The target is a nuclear receptor domain-containing protein from Protostomia.

Target sequence: QLCVVCGDSSSGLHYGVLSCEACKAFFKRTVQGNIRYVCSSDGKCEITKKARRSCPACRMDKCLTMGMLREGSSL

Starting nanobody binder, numbered sequentially along the chain like the target: QVQLVESGGGLVQPGRSLRLSCAASGYVPSSMSHAWYRQAPGKQRELVASIGMVEMNYYADSVKGRFTISRDNGKNTVYLQMNSLKPEDTAVYYCNVTFPVYWGQGTQVTVSS

Backbone model:
């Protein structure tokens, strides 16, 4: 099974979607740190296993649009 | 504080269209990812469509080609255009933002003859 964000091997469901450990950790760090990234290109950067670190803004955007949610966070 | 208010739901016949609106206040919409979820009785809530902070879009397979999500930053509003409605689209539709997570109260859509 493949990570819906970057296409790396998925270790299962994380934050509600099939995702790899790297994207799991990236999402966790970004949310916990309340980190806001800026895309220096056109907002359509390709997020692949090899290129996922090149644009954190687009990577985070893909995490969110593919349905990642911090479990129990709407209290 | 952040508030999300859905509108545009109703009872319609199969094949008709509805446009849902999600009016947001207390923040700039482009600073968050927006999504529409739906939940039918006895079923789990499912992601229907989403629009990202930098223009990524996602659609569930069951709605591709029929539904369109869009955003008007000038009005702080996100829309879901629902065409060719089917009885299986019947659900409560929720507007959602993430990071941080907020939910609207939902708007009922019923597709029935």
């Amino acid at each position: 099974q493949l990570c819906v964000v970057c296409g790396d091997s998925s270790s299962g469901l994380h934050y509600g979607v099939l995702s790899c450990e790297a994207c799991k950790a990236f999402f966790k760090r970004t949310v916990q740190g309340n980190i806001r990234y800026v895309c220096s290109s056109d907002g359509k950067c390709e997020i692949t296993k090899k290129a996922r670190r090149s644009c954190p803004a687009c990577r985070m955007d893909k995490c969110l649009t593919m349905g990642m949610l911090r479990e129990g966070s709407s209290l | 504080q952040v508030q999300l208010v859905e509108s545009g739901g109703g009872l319609v016949q199969p094949g008709r269209s509805l446009r849902l609106s999600c009016a947001a206040s207390g923040y700039v919409p482009s600073s968050m990812s927006h999504a529409w979820y739906r939940q039918a009785p006895g079923k789990q809530r499912e992601l229907v469509a989403s629009i990202g902070m930098v223009e990524m879009n996602y659609y569930a397979d069951s709605v591709k080609g029929r539904f369109t999500i869009s955003r008007d930053n000038g009005k702080n509003t996100v829309y879901l255009q629902m065409n060719s409605l089917k009885p299986e689209d019947t659900a409560v539709y929720y507007c959602n933002v993430t990071f941080p997570v907020y939910w609207g109260q939902g708007t009922q859509v019923t597709v029935s003859s």

All structures and shifts in binding described here are a computational model's predictions, not measurements.

Problem: The binder's S33, in CDR1, rests against target L64. How would S33D change the binder's predicted engagement with the target?

Solution: It weakens engagement greatly, and the model cannot place the mutant with confidence. A charge beside a leucine, close to the target's acidic D61, is probably costly. The starting design remains the current lead.

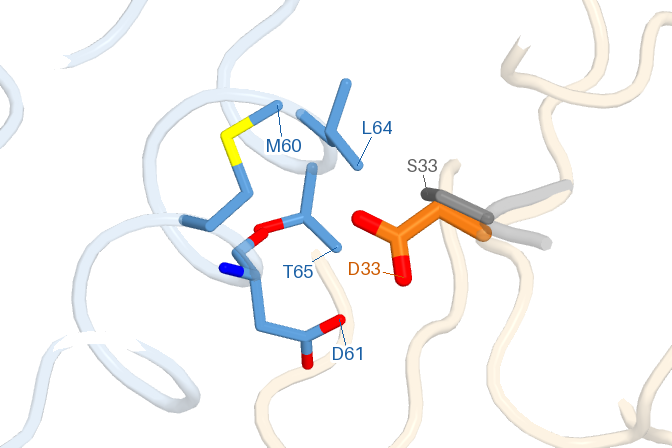
S33D laid onto the earlier pose near target D61 and L64, with the old side chain gray, the new one orange and target residues blue. The close-ups each come from a single predicted structure, whose polar contacts are dashed; the description keeps to bonds found in a majority of the models.

Problem: The binder's V54, in CDR2, touches target G43, C58 and D61, and its backbone hydrogen-bonds to D61. In the model, does V54S tighten or loosen the complex?

Solution: It tightens the complex, and this mutant becomes the current lead. Serine gives up valine's packing but keeps the backbone bond and adds a side-chain hydrogen bond to D61. Nearby, binder M56 trades target C58 and D61 for T65. A small hydroxyl likely suits the carboxylate better than a methyl group does.

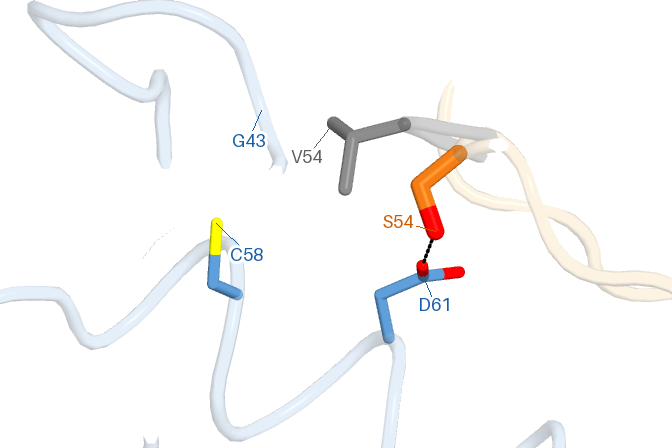
V54S beside target G43, C58 and D61.

Problem: The binder's Y58, in CDR2, lies against target M66. Is predicted binding lower or higher after Y58Q?

Solution: Much lower, and no reliable binding arrangement emerges. Methionine packs well against aromatic rings, and a flexible, polar glutamine is presumably a poor substitute. Tyrosine stays.

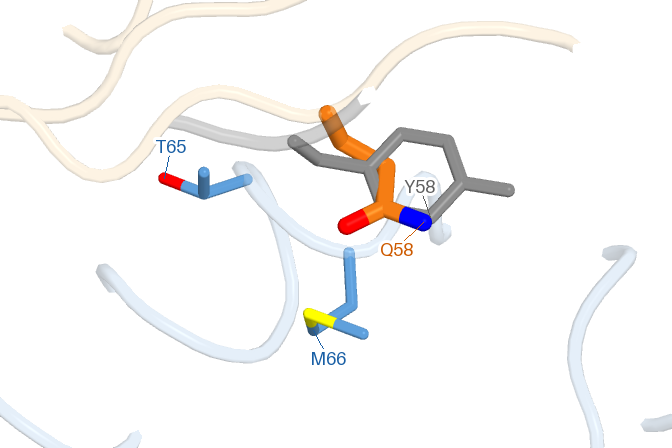
Y58Q with target T65 and M66.

Problem: The binder's F99, in CDR3, contacts target T30, V31, N34, I35, R36, M60 and L64, with a backbone hydrogen bond to R36. If we make F99L, do we lose predicted affinity?

Solution: Yes, it falls, so we keep phenylalanine. Leucine reaches only V31 and L64, and the bond to R36 disappears. Though hydrophobic, it seems too small to cover this patch.

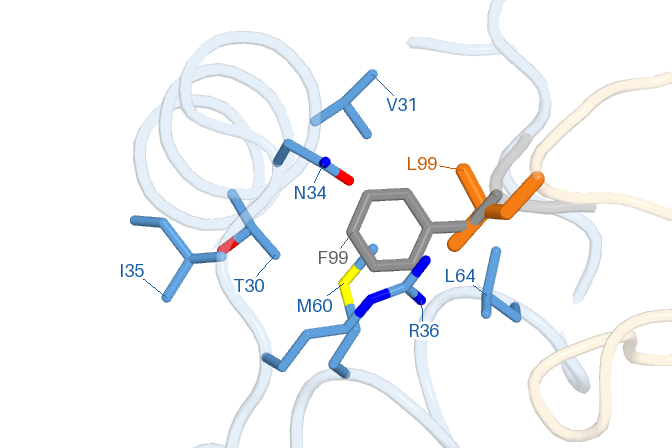
F99L among target residues including V31, R36, M60 and L64.

Problem: The binder's T98, in CDR3, only grazes target L64, M68 and L69. Does T98G reduce the modelled affinity?

Solution: No, affinity seems to increase, and the change joins V54S in the current lead. Glycine itself just brushes L64 and L69. Elsewhere, binder M53 gains contact with target A57 and C58, and binder R45 with target L75, while the S54 side-chain bond and the F99 backbone bond are lost. These trades do not clearly explain the gain; glycine may let the loop settle more comfortably.

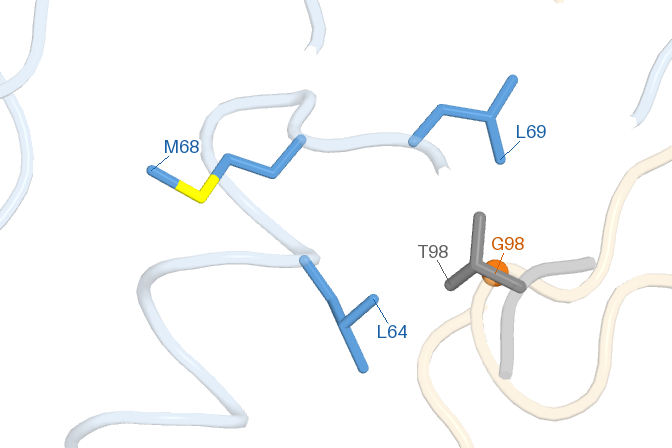
T98G near target L64, M68 and L69.

Problem: The binder's S50, in CDR2, sits against target T65 and hydrogen-bonds to its backbone. Does S50T reduce predicted binding?

Solution: Yes, it reduces it, and serine stays. Threonine makes the same contacts with T65, while binder Y94 loses touch with target L75. The local contacts offer no explanation, though the extra methyl group may crowd a close fit.

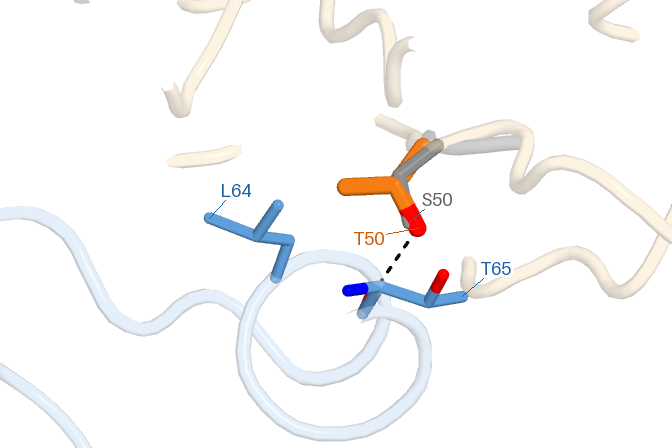
S50T next to target L64 and T65.

Problem: The binder's M53, in CDR2, packs against target A57, C58 and D61, and its backbone bonds to D61. How would M53I alter engagement in the model?

Solution: It strengthens engagement, so the current lead now carries M53I/V54S/T98G. Isoleucine keeps only the backbone bond, but neighboring S54 now bonds to D61 through both backbone and side chain. Binder contacts with target K44 and L75 drop away. The branched, less flexible side chain may help hold the loop in a shape that suits D61.

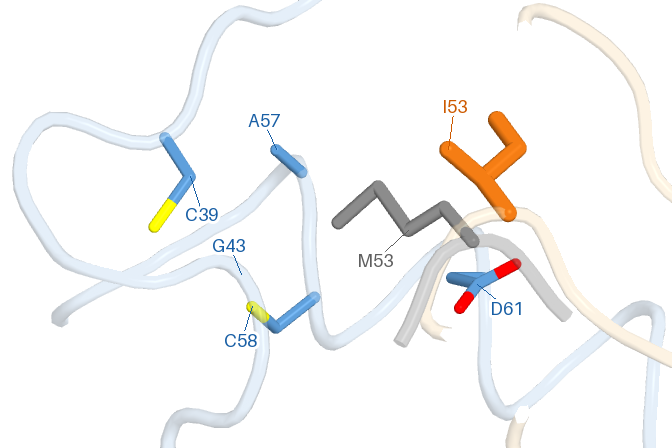
M53I with target A57, C58 and D61.

Problem: In the current lead, binder Y58 touches both T65 and M66 of the target. In this setting, does Y58Q tighten or loosen the modelled complex?

Solution: It loosens the complex considerably and is again set aside. Glutamine still reaches M66 but not T65, and binder V101 loses target L69. Two backgrounds now suggest that the broad ring matters here.

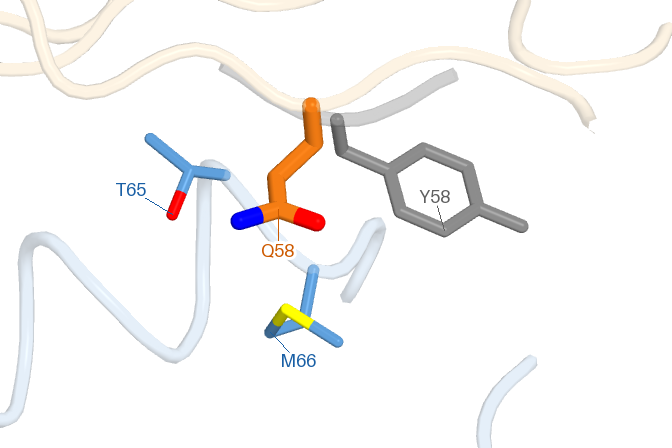
Y58Q beside target T65 and M66.

Problem: The binder's S54 makes two hydrogen bonds to target D61. Is computed binding lower or higher after S54R?

Solution: Lower, so serine is retained. Arginine might seem a natural partner for aspartate, yet it forms no salt bridge, loses both bonds and merely touches target G43. Its long side chain probably cannot pair with D61 from so close.

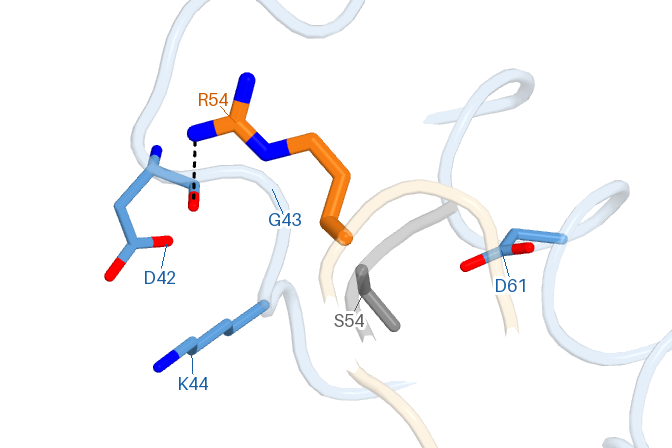
S54R near target G43, K44 and D61.

Problem: The binder's I53 engages the target only through its backbone bond to D61. If we make I53Y, do we lose affinity in the model?

Solution: Yes, affinity falls, and isoleucine stays. Tyrosine keeps that bond, packs against target G43, A57, C58 and D61, and hydrogen-bonds to the backbone of A57 and C58. However, binder S54 loses its backbone bond to D61, and binder Y58 loses target T65. The ring seems to win its many contacts by unsettling more valuable ones.

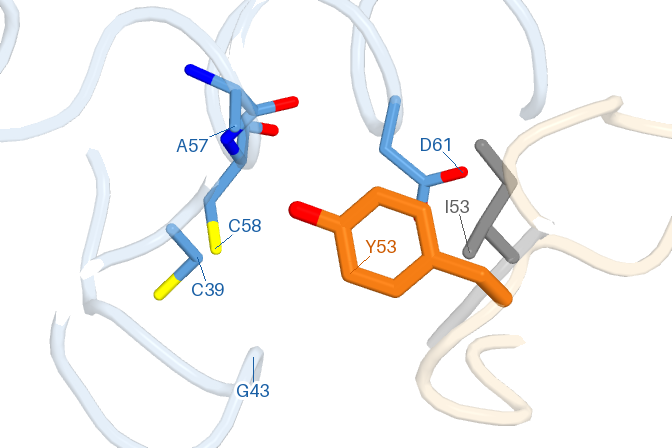
I53Y among target G43, A57, C58 and D61.

Problem: The binder's G52, in CDR2, makes only glancing contact with target D61 and T65. Does G52K reduce the predicted affinity?

Solution: Yes, affinity seems to decrease sharply, and the model finds no convincing complex. Glycine, which we keep, probably lets the loop lie close to the target helix, leaving no room for lysine despite the nearby negative charge.

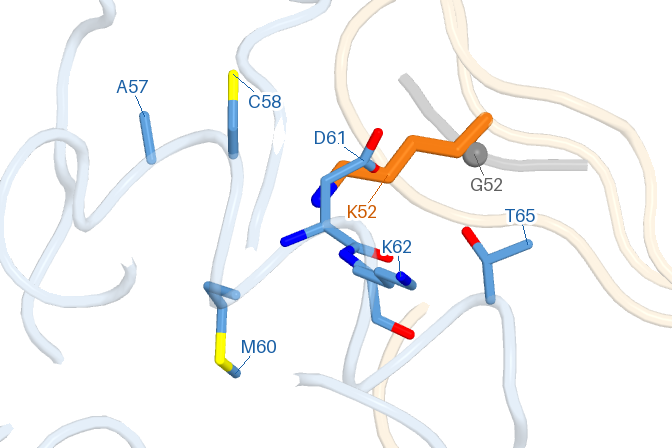
G52K laid onto the earlier pose, with target D61, K62 and T65.

Problem: Binder F99 now nestles against target V31, N34, M60 and L64. Does F99I reduce computed binding?

Solution: Yes, it reduces it severely, and the current lead stands. Isoleucine keeps V31, M60 and L64 but misses N34. One lost contact hardly accounts for so large a drop; branching near the backbone may fit badly where a flat ring fits well.

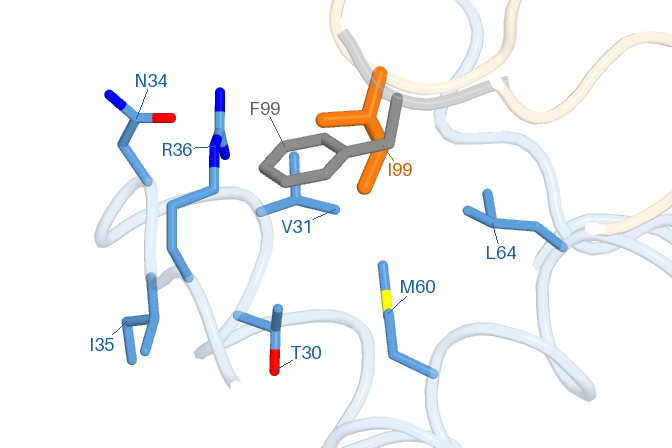
F99I with target V31, N34, M60 and L64.

Problem: The binder's P100, in CDR3, lightly brushes target R36. How would P100E affect predicted engagement?

Solution: It weakens engagement greatly, leaving no trustworthy pose, so proline stays. The prospect of pairing glutamate with R36 does not pay off. Proline's rigid backbone may be what positions the neighboring F99.

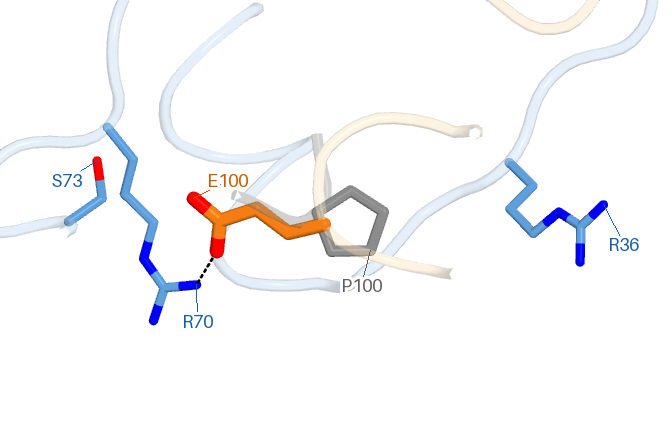
P100E near target R36, R70 and S73.

Problem: Return to binder F99 and its contacts with target V31, N34, M60 and L64. In the model, does F99K tighten or loosen the complex?

Solution: It loosens the complex a great deal and is not kept. Lysine touches only M60 and L64. It lacks the ring's breadth and likely pays a penalty for bringing charge into a largely nonpolar patch.

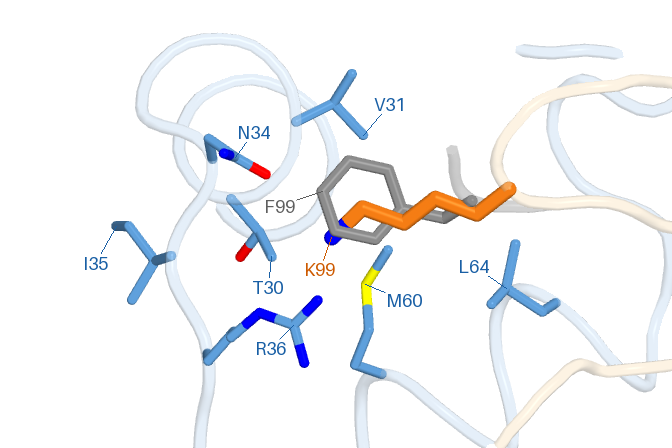
F99K among target V31, N34, M60 and L64.

Problem: Against those same target residues, is predicted binding lower or higher after F99M in the binder?

Solution: Lower, though by less than with isoleucine or lysine. Methionine contacts target T30, V31, N34 and L64 but loses M60. A flexible nonpolar chain apparently adapts to the patch without filling it as the ring does. Phenylalanine remains.

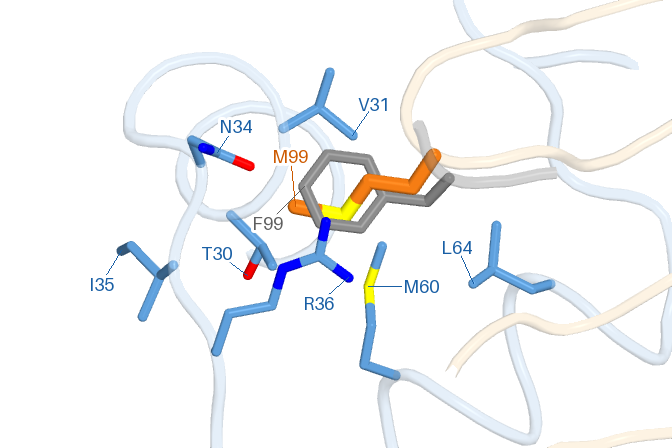
F99M with target T30, V31, N34, M60 and L64.

Problem: Consider again binder I53, with its backbone bond to target D61. If we make I53N, do we lose modelled affinity?

Solution: Yes, it falls, and the current lead is unchanged. Asparagine preserves the bond and even packs against D61, so the contacts do not explain the loss. As with methionine and tyrosine, it may shape the loop less well than isoleucine.

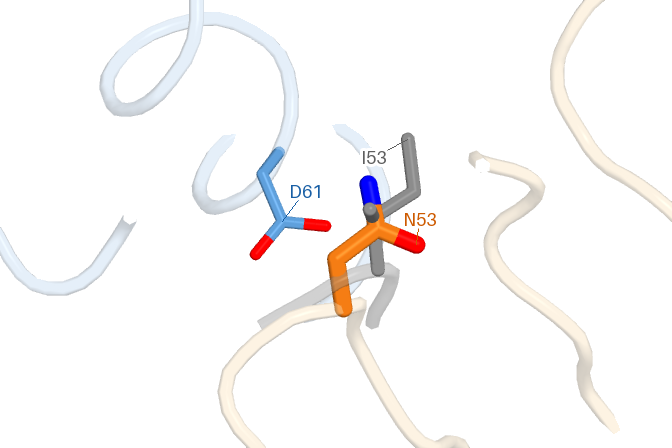
I53N beside target D61.

Problem: Binder S33 still rests against target L64. Does S33K reduce the predicted affinity?

Solution: Yes, affinity seems to decrease steeply, with no dependable placement of the binder, and serine stays. Since aspartate does similar harm, the trouble is probably added bulk or charge of either sign beside L64.

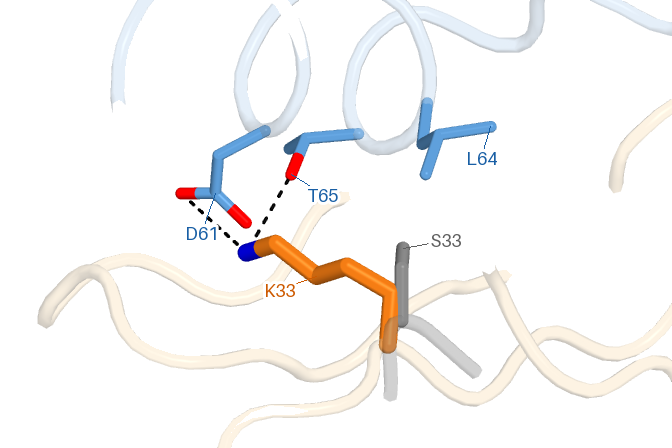
S33K laid onto the earlier pose near target D61, L64 and T65.

The best design overall carries M53I/V54S/T98G. It is predicted to bind far better than the starting nanobody, with a confidently modelled interface.

Final sequence: QVQLVESGGGLVQPGRSLRLSCAASGYVPSSMSHAWYRQAPGKQRELVASIGISEMNYYADSVKGRFTISRDNGKNTVYLQMNSLKPEDTAVYYCNVGFPVYWGQGTQVTVSS

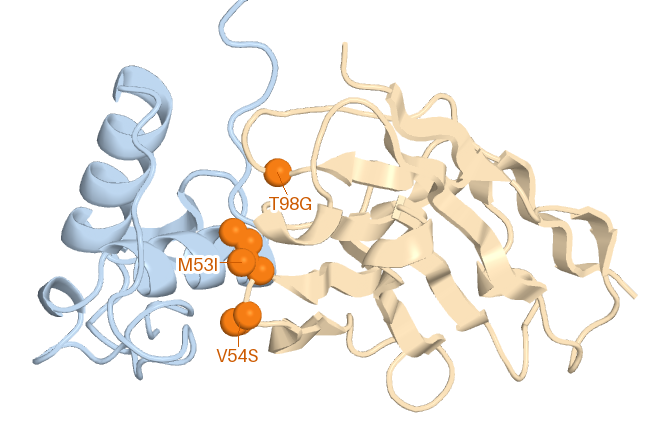
The whole final complex, with the target pale blue, the binder pale orange and the side chains that differ from the start as orange spheres.

So what does this target want from a binder? The predictions favor a close fit along its helix from M60 to M66. In CDR2, that means I53 and a small hydroxyl at 54 for hydrogen bonding to target D61, glycine at 52, serine at 50 against target T65, and an aromatic Y58 over T65 and M66. In CDR3, they favor phenylalanine at 99 on the patch formed by target V31, N34, M60 and L64, flanked by glycine at 98 and proline at 100. A small, neutral S33 sits best beside target L64.

The modelled interface also includes binder M56 against target K62 and T65, binder V101 and W103 against target L69, and a salt bridge from binder R45 to target E71, though none of these positions is varied here.

The predictions argue against introducing charge at binder positions 33, 52, 54, 99 or 100, even with an opposite charge nearby, against enlarging 50 or 53, and against giving up the rings at 58 and 99. Throughout, they reward a side chain's fit more consistently than the number of contacts it makes.